# A minibinder against a bacterial glycoside hydrolase

The binder covered a largely hydrophobic surface of a bacterial glycoside hydrolase, formed by several helices and neighbouring loops, including the N-terminal segment. All structures, and all verdicts on whether a mutation helped or hurt binding, were computed rather than measured.

Target sequence: MHFPRVGLLDTSQRLAHGLAQFGHESGGFRYMEEIWGPTAAQRGYEGRKDLGNTQAGDGVRFKGRGPIQVTGRANYRTYGRAIGIDLERRPDLASVPSIGLMASCAYWSAHNLNSFADRDDVEGLTRAINGGLNGLADRKARLIAARTLLT

Starting binder, 87 residues: DDDRRRRRRDDDDDARRGRRSIREAKILIKLLKEYRRQRRNGTDDDDDDKQQKLFIKIIFALMELFNRMVPLMSNKDAVAKILEELA

A model of the two together, with the target as the first chain:
């Protein structure tokens, strides 16, 4: 993958949205890995075909990691291939901050998240990342702070 | 009063951290603007590996800096001291 083509740094609007979403999802980089398990959520990942978690133990092994909280064997494989790192074999590497950020940028590109940022659509962007509007107030607060910093 | 002294010291520490973070932000924003200029004016395939490393370096540094600054932005006294420095 050619990271500059992700386009996240090309405008301050895109970058502000990226900072807000990555910051919220990772708890300010404090939680680069889901809380140690097994938790009920991680047990719920077990056996999920949409995540590719078809081998015993996959729910815990491929728990959320990195700024965008990559979850599931299939996603680890897909974004690992995109960044040139075998994350399916070594999912622990997604917790290394630089590697987790590379995978998050690959996710951002694959889901066309710049389109939401370009429209200043924080709600649509949140739904695309979260599946709902969890933490929308915090994401909006982070977006305002990021704009202030970048302008 | 211990409560008043502790609150005052915490605000001063926040302002000091905020000023350092703003100075770092100015440096990173200058680097970001130079990156954008080079992207617009860059020739094909030269320094492709360097451009990728610079991309990751810039966004990572901004994320770390921004995460340190977000708690400070909620402190009105620290924000006021930062604004005084920027003026």
């Amino acid at each position: 993958m050619h990271f500059p083509r992700v386009g996240l740094l090309d405008t301050s609007q895109r970058l502000a949205h990226g900072l807000a979403q990555f910051g919220h999802e990772s708890g300010g980089f404090r939680y680069m890995e889901e809380i140690w398990g097994p938790t009920a959520a991680q047990r719920g990942y077990e056996g999920r075909k949409d995540l590719g978690n078809t081998q015993a133990g996959d729910g815990v092994r491929f728990k959320g990691r990195g700024p965008i909280q990559v979850t599931g064997r299939a996603n680890y494989r897909t974004y690992g291939r995109a960044i040139g790192i075998d994350l399916e074999r070594r999912p622990d590497l997604a917790s290394v901050p630089s590697i987790g950020l590379m995978a998050s940028c690959a996710y951002w590109s694959a889901h066309n998240l710049n389109s939401f940022a370009d429209r200043d659509d924080v709600e649509g962007l949140t739904r695309a990342i979260n599946g709902g509007l969890n933490g929308l107030a915090d994401r909006k607060a982070r977006l305002i702070a990021a704009r202030t910093l970048l302008t | 009063d211990d409560d008043r002294r502790r609150r005052r010291r915490d605000d001063d520490d926040d302002a000091r951290r905020g000023r350092r973070s703003i100075r770092e932000a100015k440096i990173l924003i200058k680097l970001l603007k130079e990156y954008r200029r080079q992207r617009r004016n860059g020739t094909d395939d030269d320094d492709d590996d360097k451009q990728q490393k610079l991309f990751i370096k810039i966004i990572f540094a901004l994320m770390e800096l921004f995460n340190r600054m977000v708690p400070l932005m909620s402190n009105k006294d620290a924000v006021a001291k930062i604004l005084e420095e920027l003026a």

The binder's second helix laid Phe55, Ile56, Ile59, Phe60, Met63 and Phe66 along this surface. From its first helix, Arg36 and Arg39 reached the target's N-terminal loop.

1. Alanine in place of Arg36, with valine in place of Ile56, appeared in the model to leave the binder far worse at binding. Arg36 had hydrogen-bonded to target Ser12 and the backbone of Leu9, Asp10 and Thr11, while Ile56 had rested on target Phe3 and Met102. The candidate could not be placed reliably, so blaming the loss of those contacts is an inference.

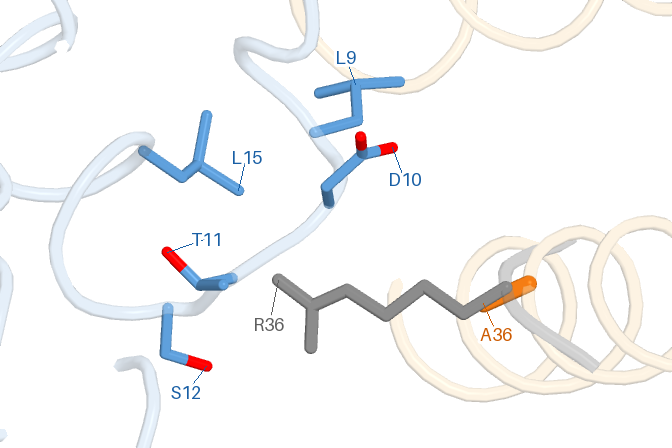
Alanine (orange) in place of binder Arg36 (gray), laid onto the earlier pose, with target Leu9, Asp10, Thr11 and Ser12 in blue. These views use one predicted model apiece and draw its polar contacts as dashes; a bond that most other predictions lack is treated as absent in the text.

2. The candidate with glutamine in place of Arg36 and leucine in place of Met73 was dropped, with much weaker predicted binding. The shorter, neutral glutamine kept only the backbone bond to target Leu9, and binder Arg39 lost target Pro4. Either residue at 73 merely grazed target Ala145, so the looser hold on the loop seemed the likelier cause.

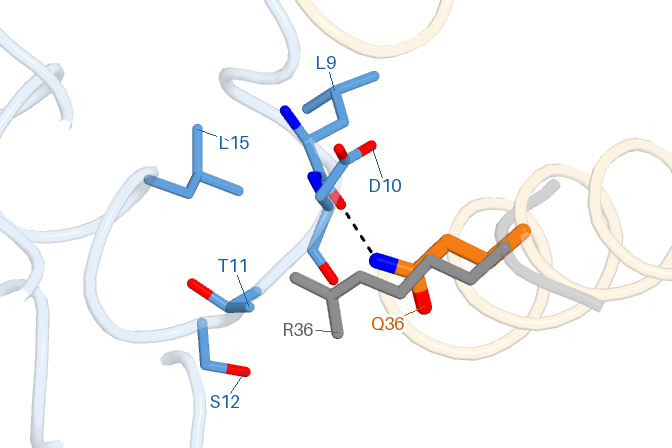
Glutamine in place of binder Arg36, beside target Leu9, Asp10, Thr11 and Ser12.

3. With glutamine in place of Arg36 and phenylalanine in place of Leu62, the complex was predicted to be about as stable as before. This time glutamine bonded to the backbone of both target Leu9 and Asp10. Where Leu62 had met target Leu15, the ring also reached Leu19 and Leu150. Either difference might have offset the missing arginine, but neither mutation was kept.

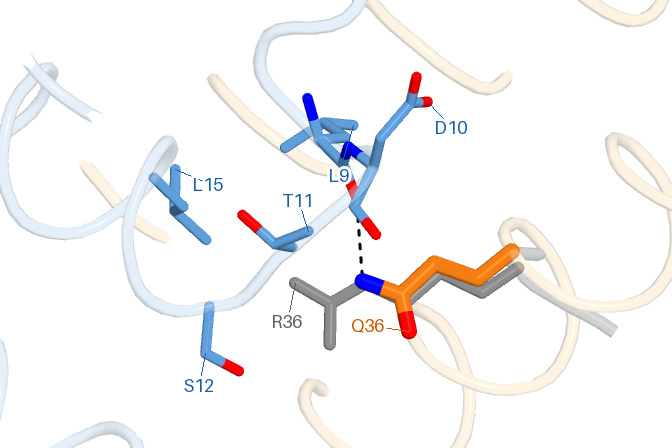
Glutamine in place of binder Arg36, with target Leu9 through Ser12 and Leu15.

4. In the model, tyrosine in place of Arg36 and glutamate in place of Asp48 made binding far worse. Asp48, on the second helix, had hydrogen-bonded to target His2. No dependable arrangement of the complex emerged, leaving the new contacts and each mutation's share of the damage unknown.

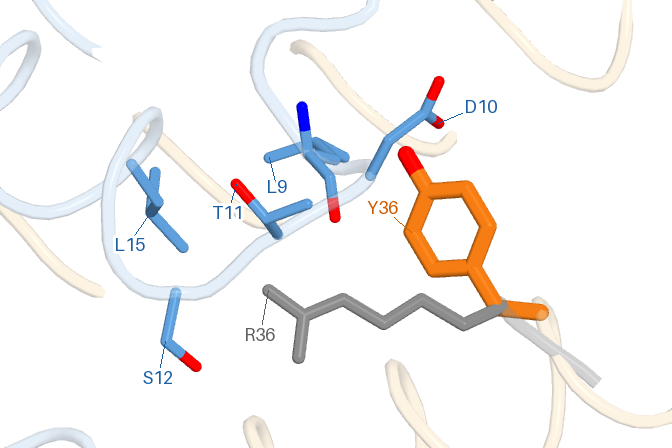
Tyrosine in place of binder Arg36, laid onto the earlier pose beside target Leu9 through Ser12.

5. Arginine in place of Gln51, with phenylalanine in place of Leu62, brought no predicted gain or loss. Gln51 had brushed target Pro4, and arginine found no lasting partner. Phe62 again reached target Leu15, Leu19 and Leu150, but binder Leu32 and Arg39 lost target Leu15 and Pro4 respectively, perhaps an even trade. The starting design remained the best so far.

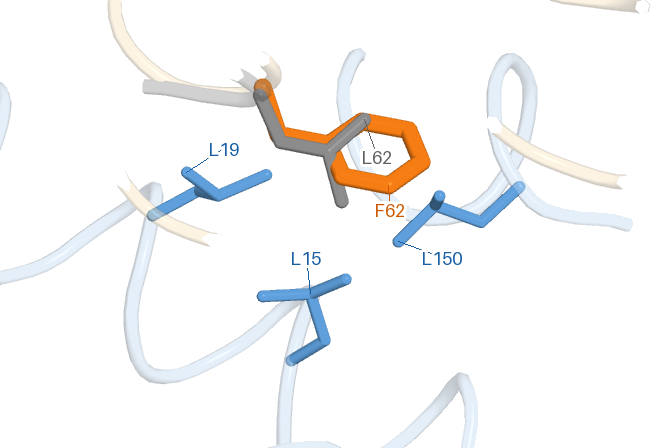
Phenylalanine in place of binder Leu62, among target Leu15, Leu19 and Leu150.

6. Given leucine in place of Met63 and valine in place of Phe66, the complex was expected to be more stable. Leu63 kept target Leu19, Phe22 and Phe29 while giving up Pro67 and Leu101. Val66 kept target Arg142 and Ala146 and exchanged Ala145 for Leu19 and Leu149. Binder Asp48 also gained a salt bridge to target Arg5, although binder Arg36 lost some bonds. The compact side chains may have seated the second helix better, and both were carried forward.

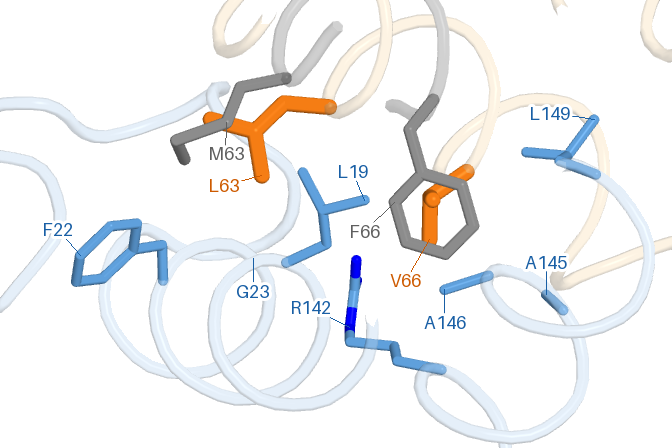
Valine and leucine in place of binder Phe66 and Met63, with target Leu19, Phe22, Arg142 and Leu149.

7. Leucine in place of Phe60 and phenylalanine in place of Leu65 appeared to weaken modelled binding. Leu60 retained target Phe29, Pro97 and Leu101 but lost Pro67, while position 65 still met only target Leu149. Binder Asn67 also lost its hydrogen bond to target Arg142. The ring at 60 may have filled its hydrophobic patch better.

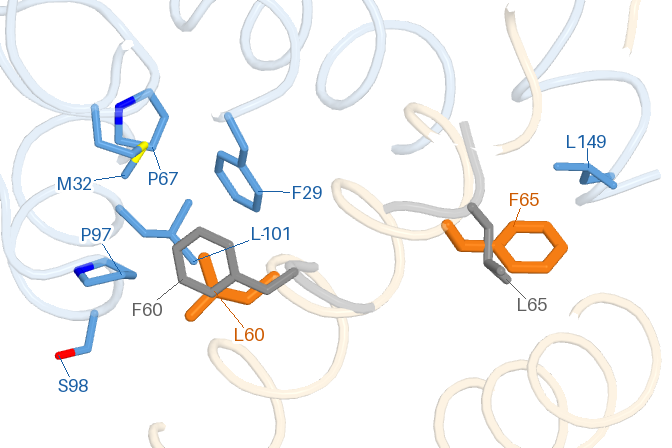
Leucine and phenylalanine in place of binder Phe60 and Leu65, with target Phe29, Pro67, Pro97 and Leu149.

8. The candidate with arginine in place of Leu32 and histidine in place of Phe55 was discarded for far poorer predicted binding. Phe55 had nestled among target Phe3, Val6, Leu9, Leu101, Met102 and Cys105, of which histidine kept only Phe3 and Leu9. Leu32 had leaned on target Leu9, whereas arginine only skimmed the area. Both mutations put polar groups against hydrophobic surface, a plausible cost.

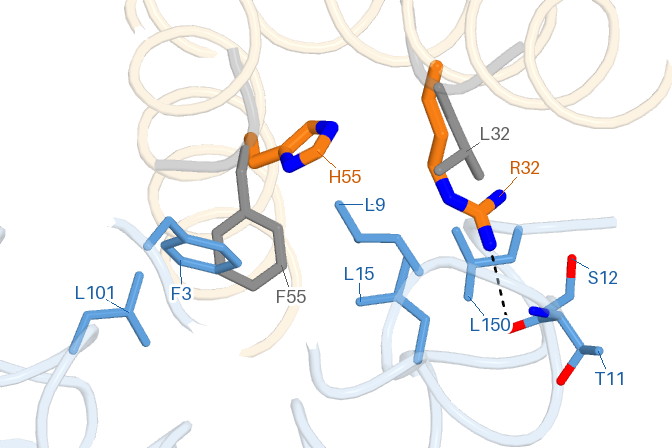
Histidine and arginine in place of binder Phe55 and Leu32, with target Phe3, Leu9, Leu15 and Leu101.

9. With tyrosine in place of Phe55 and glutamine in place of Met73, the computed complex was far less stable. The binder shifted, Tyr55 held only target Phe3 and Leu9, and Gln73 let go of target Ala145. The hydrophobic pocket may have had no room or partner for tyrosine's hydroxyl, though the two mutations were not separated.

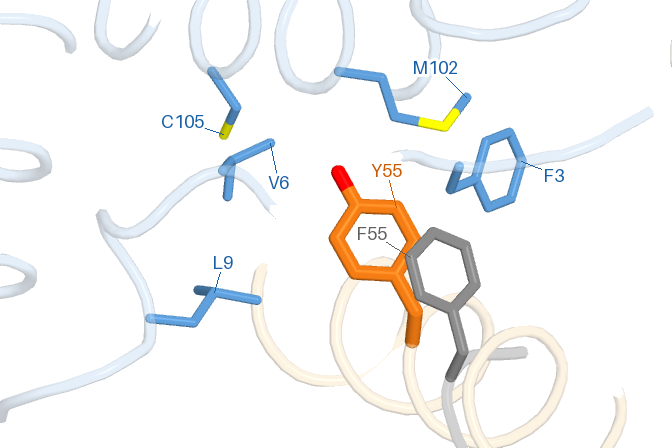
Tyrosine in place of binder Phe55, with the old binder laid onto the new pose, near target Phe3, Val6, Leu9, Met102 and Cys105.

10. In the model, tyrosine in place of Arg36 and isoleucine in place of Val66 left a poorer binder. Tyrosine touched target Leu9 and hydrogen-bonded to Asp10, but lacked arginine's bonds to their backbone. The salt bridges to target Asp10 and Arg5 also disappeared. Ile66 kept all of valine's partners, which suggested trouble at the loop.

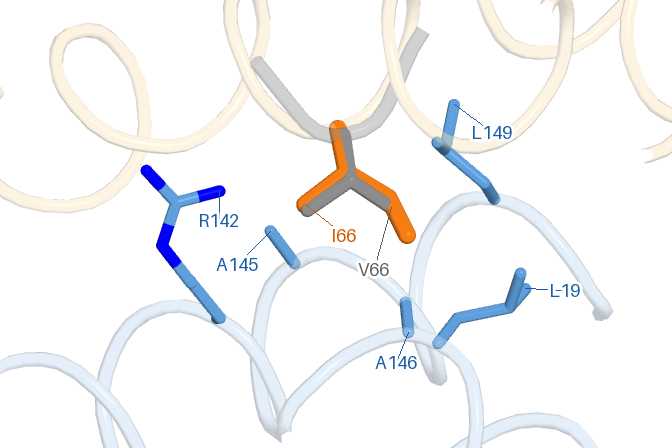
Isoleucine in place of binder Val66, among target Leu19, Arg142, Ala146 and Leu149.

11. The candidate with alanine in place of Met69 and leucine in place of Met73 was predicted to bind about equally well and was not adopted. Alanine still touched target Leu149, and Leu73 added target Ile144 to Ala145, while binder Leu65 lost target Leu149. This end of the second helix seemed tolerant of different nonpolar side chains.

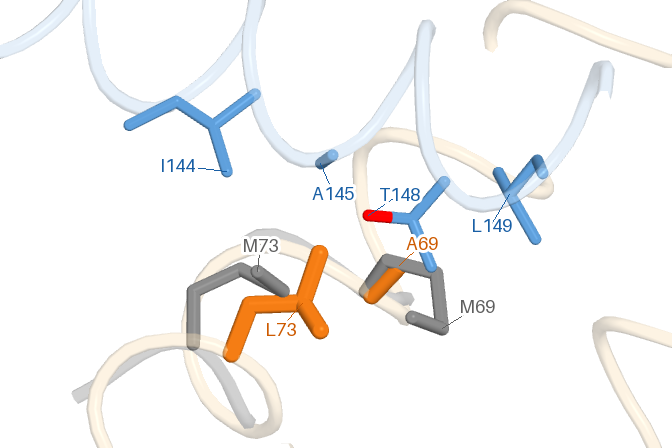
Leucine and alanine in place of binder Met73 and Met69, beside target Ile144, Ala145, Thr148 and Leu149.

12. Once the binder had lysine in place of Leu63 and phenylalanine in place of Leu65, predicted stability of the complex fell sharply. Lys63 kept target Phe29 but lost Leu19 and Phe22, while position 65 stayed on target Leu149. A charge in this hydrophobic patch was probably costly, although Phe65, also present in candidate 7, could have contributed.

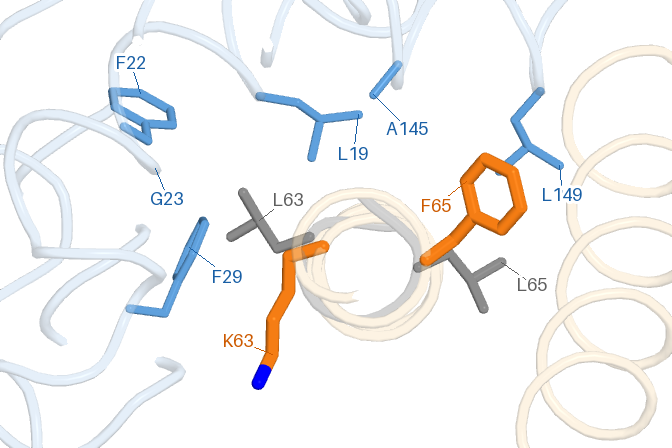
Lysine and phenylalanine in place of binder Leu63 and Leu65, with target Leu19, Phe22, Phe29 and Leu149.

13. Aspartate in place of Asn67 and glutamate in place of Leu83 appeared to improve modelled binding. Asn67 had hydrogen-bonded to target Arg142 and the Gly28 backbone. Aspartate instead formed a salt bridge with that arginine and a hydrogen bond to target Tyr31. Position 83, on the third helix, went from no steady contact to grazing target Thr148, so the charge pair was the likelier benefit. Both mutations joined the best design so far.

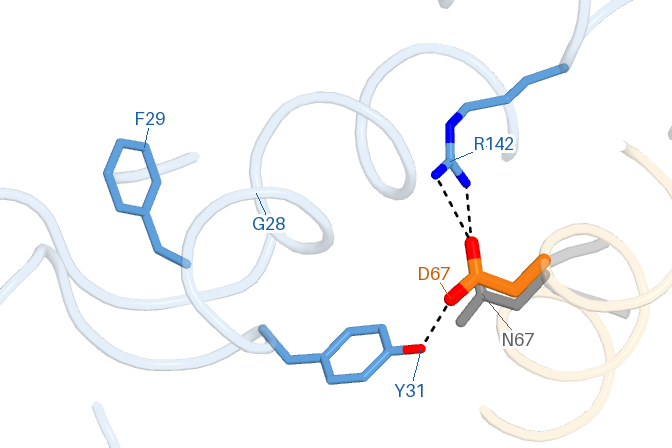
Aspartate in place of binder Asn67, with target Gly28, Phe29, Tyr31 and Arg142.

14. The candidate with methionine in place of Val66 and threonine in place of Leu86 was dropped for weaker predicted binding. Methionine kept valine's partners and added target Leu149. Leu86 had lain against that same leucine and made a backbone hydrogen bond to target Thr151, and threonine kept neither. Losing this third-helix support, or crowding at 66, could explain the result.

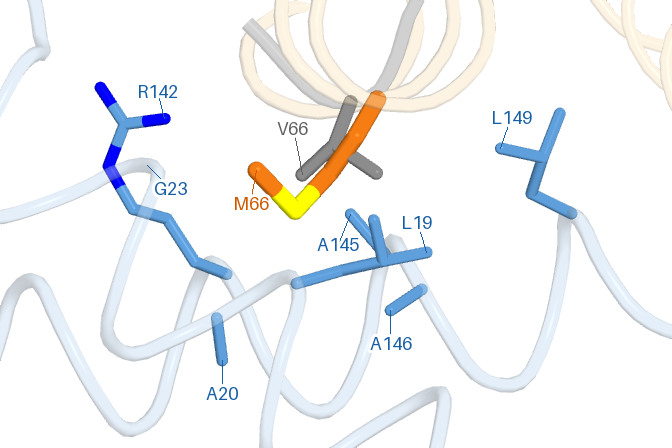
Methionine in place of binder Val66, among target Leu19, Arg142, Ala146 and Leu149.

15. With arginine in place of Ile29 and glycine in place of Leu62, the complex was predicted to be more stable. Ile29, on the first helix, had scarcely reached target Leu149, whereas arginine bonded to its backbone and lay against Leu150. Glycine gave up leucine's packing on target Leu15, Leu19 and Leu150. It may have made room for the arginine, but neither mutation was tried alone. Both were kept.

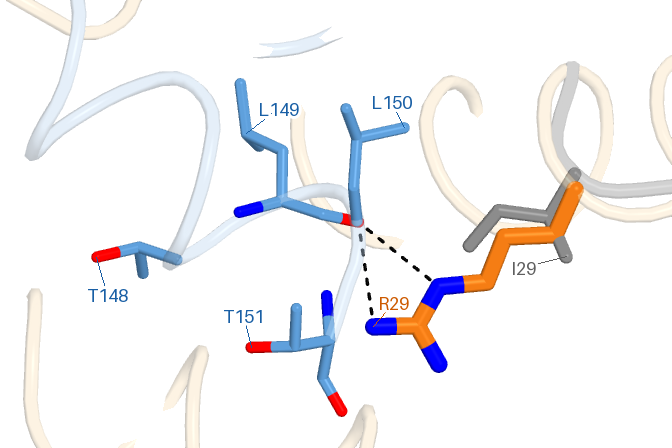
Arginine in place of binder Ile29, beside target Thr148, Leu149, Leu150 and Thr151.

16. In the model, methionine in place of Phe55 and arginine in place of Ile59 left the binder worse at binding. Met55 held only target Phe3 and Leu9, suggesting that hydrophobicity without the ring's shape was insufficient. Arg59 kept target Leu101 and traded Leu19 for Phe3 and Leu8, bringing a probably unfavorable charge among nonpolar residues.

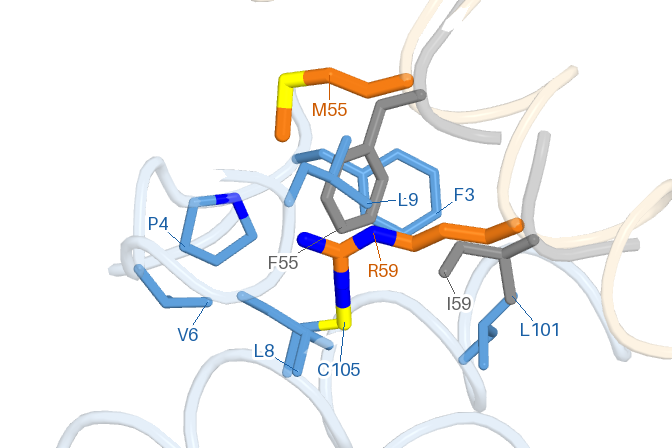
Arginine and methionine in place of binder Ile59 and Phe55, with target Phe3, Leu8, Leu9 and Leu101.

The best design overall combined Arg29, Gly62, Leu63, Val66, Asp67 and Glu83, from candidates 6, 13 and 15. It was predicted to bind far better than the start, with a confidently modelled interface.

Final binder: DDDRRRRRRDDDDDARRGRRSIREAKILRKLLKEYRRQRRNGTDDDDDDKQQKLFIKIIFAGLELVDRMVPLMSNKDAVAKIEEELA

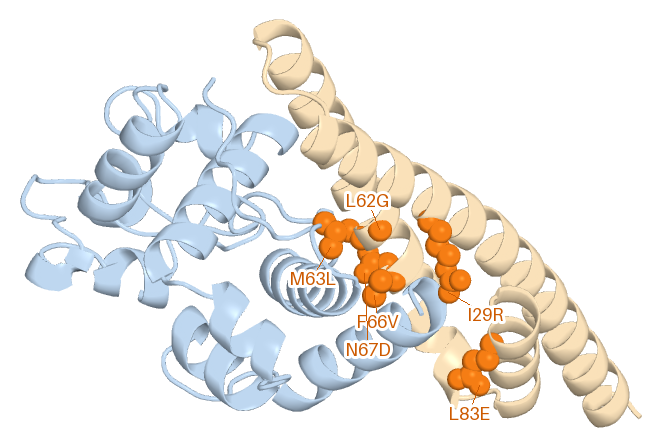
The final complex, with the target pale blue, the binder pale orange and side chains that differ from the start as orange spheres.

For this target, the predictions favored a hydrophobic face on the binder's second helix: phenylalanine at 55 and 60, isoleucine at 56 and 59, and compact aliphatic residues at 63 and 66. Binder Leu86 added support against target Leu149. Around that core, they favored polar side chains with specific partners: binder Arg36 and Arg29 for the backbone near the target's two ends, and binder Asp67 for target Arg142. Binder positions 62, 69 and 73 seemed more permissive.

The predictions argued against replacing binder Phe55, putting charges at 32, 59 or 63, or adding a ring at 65, and usually against giving up Arg36. Because every mutation came with a partner, each of these preferences remains an inference.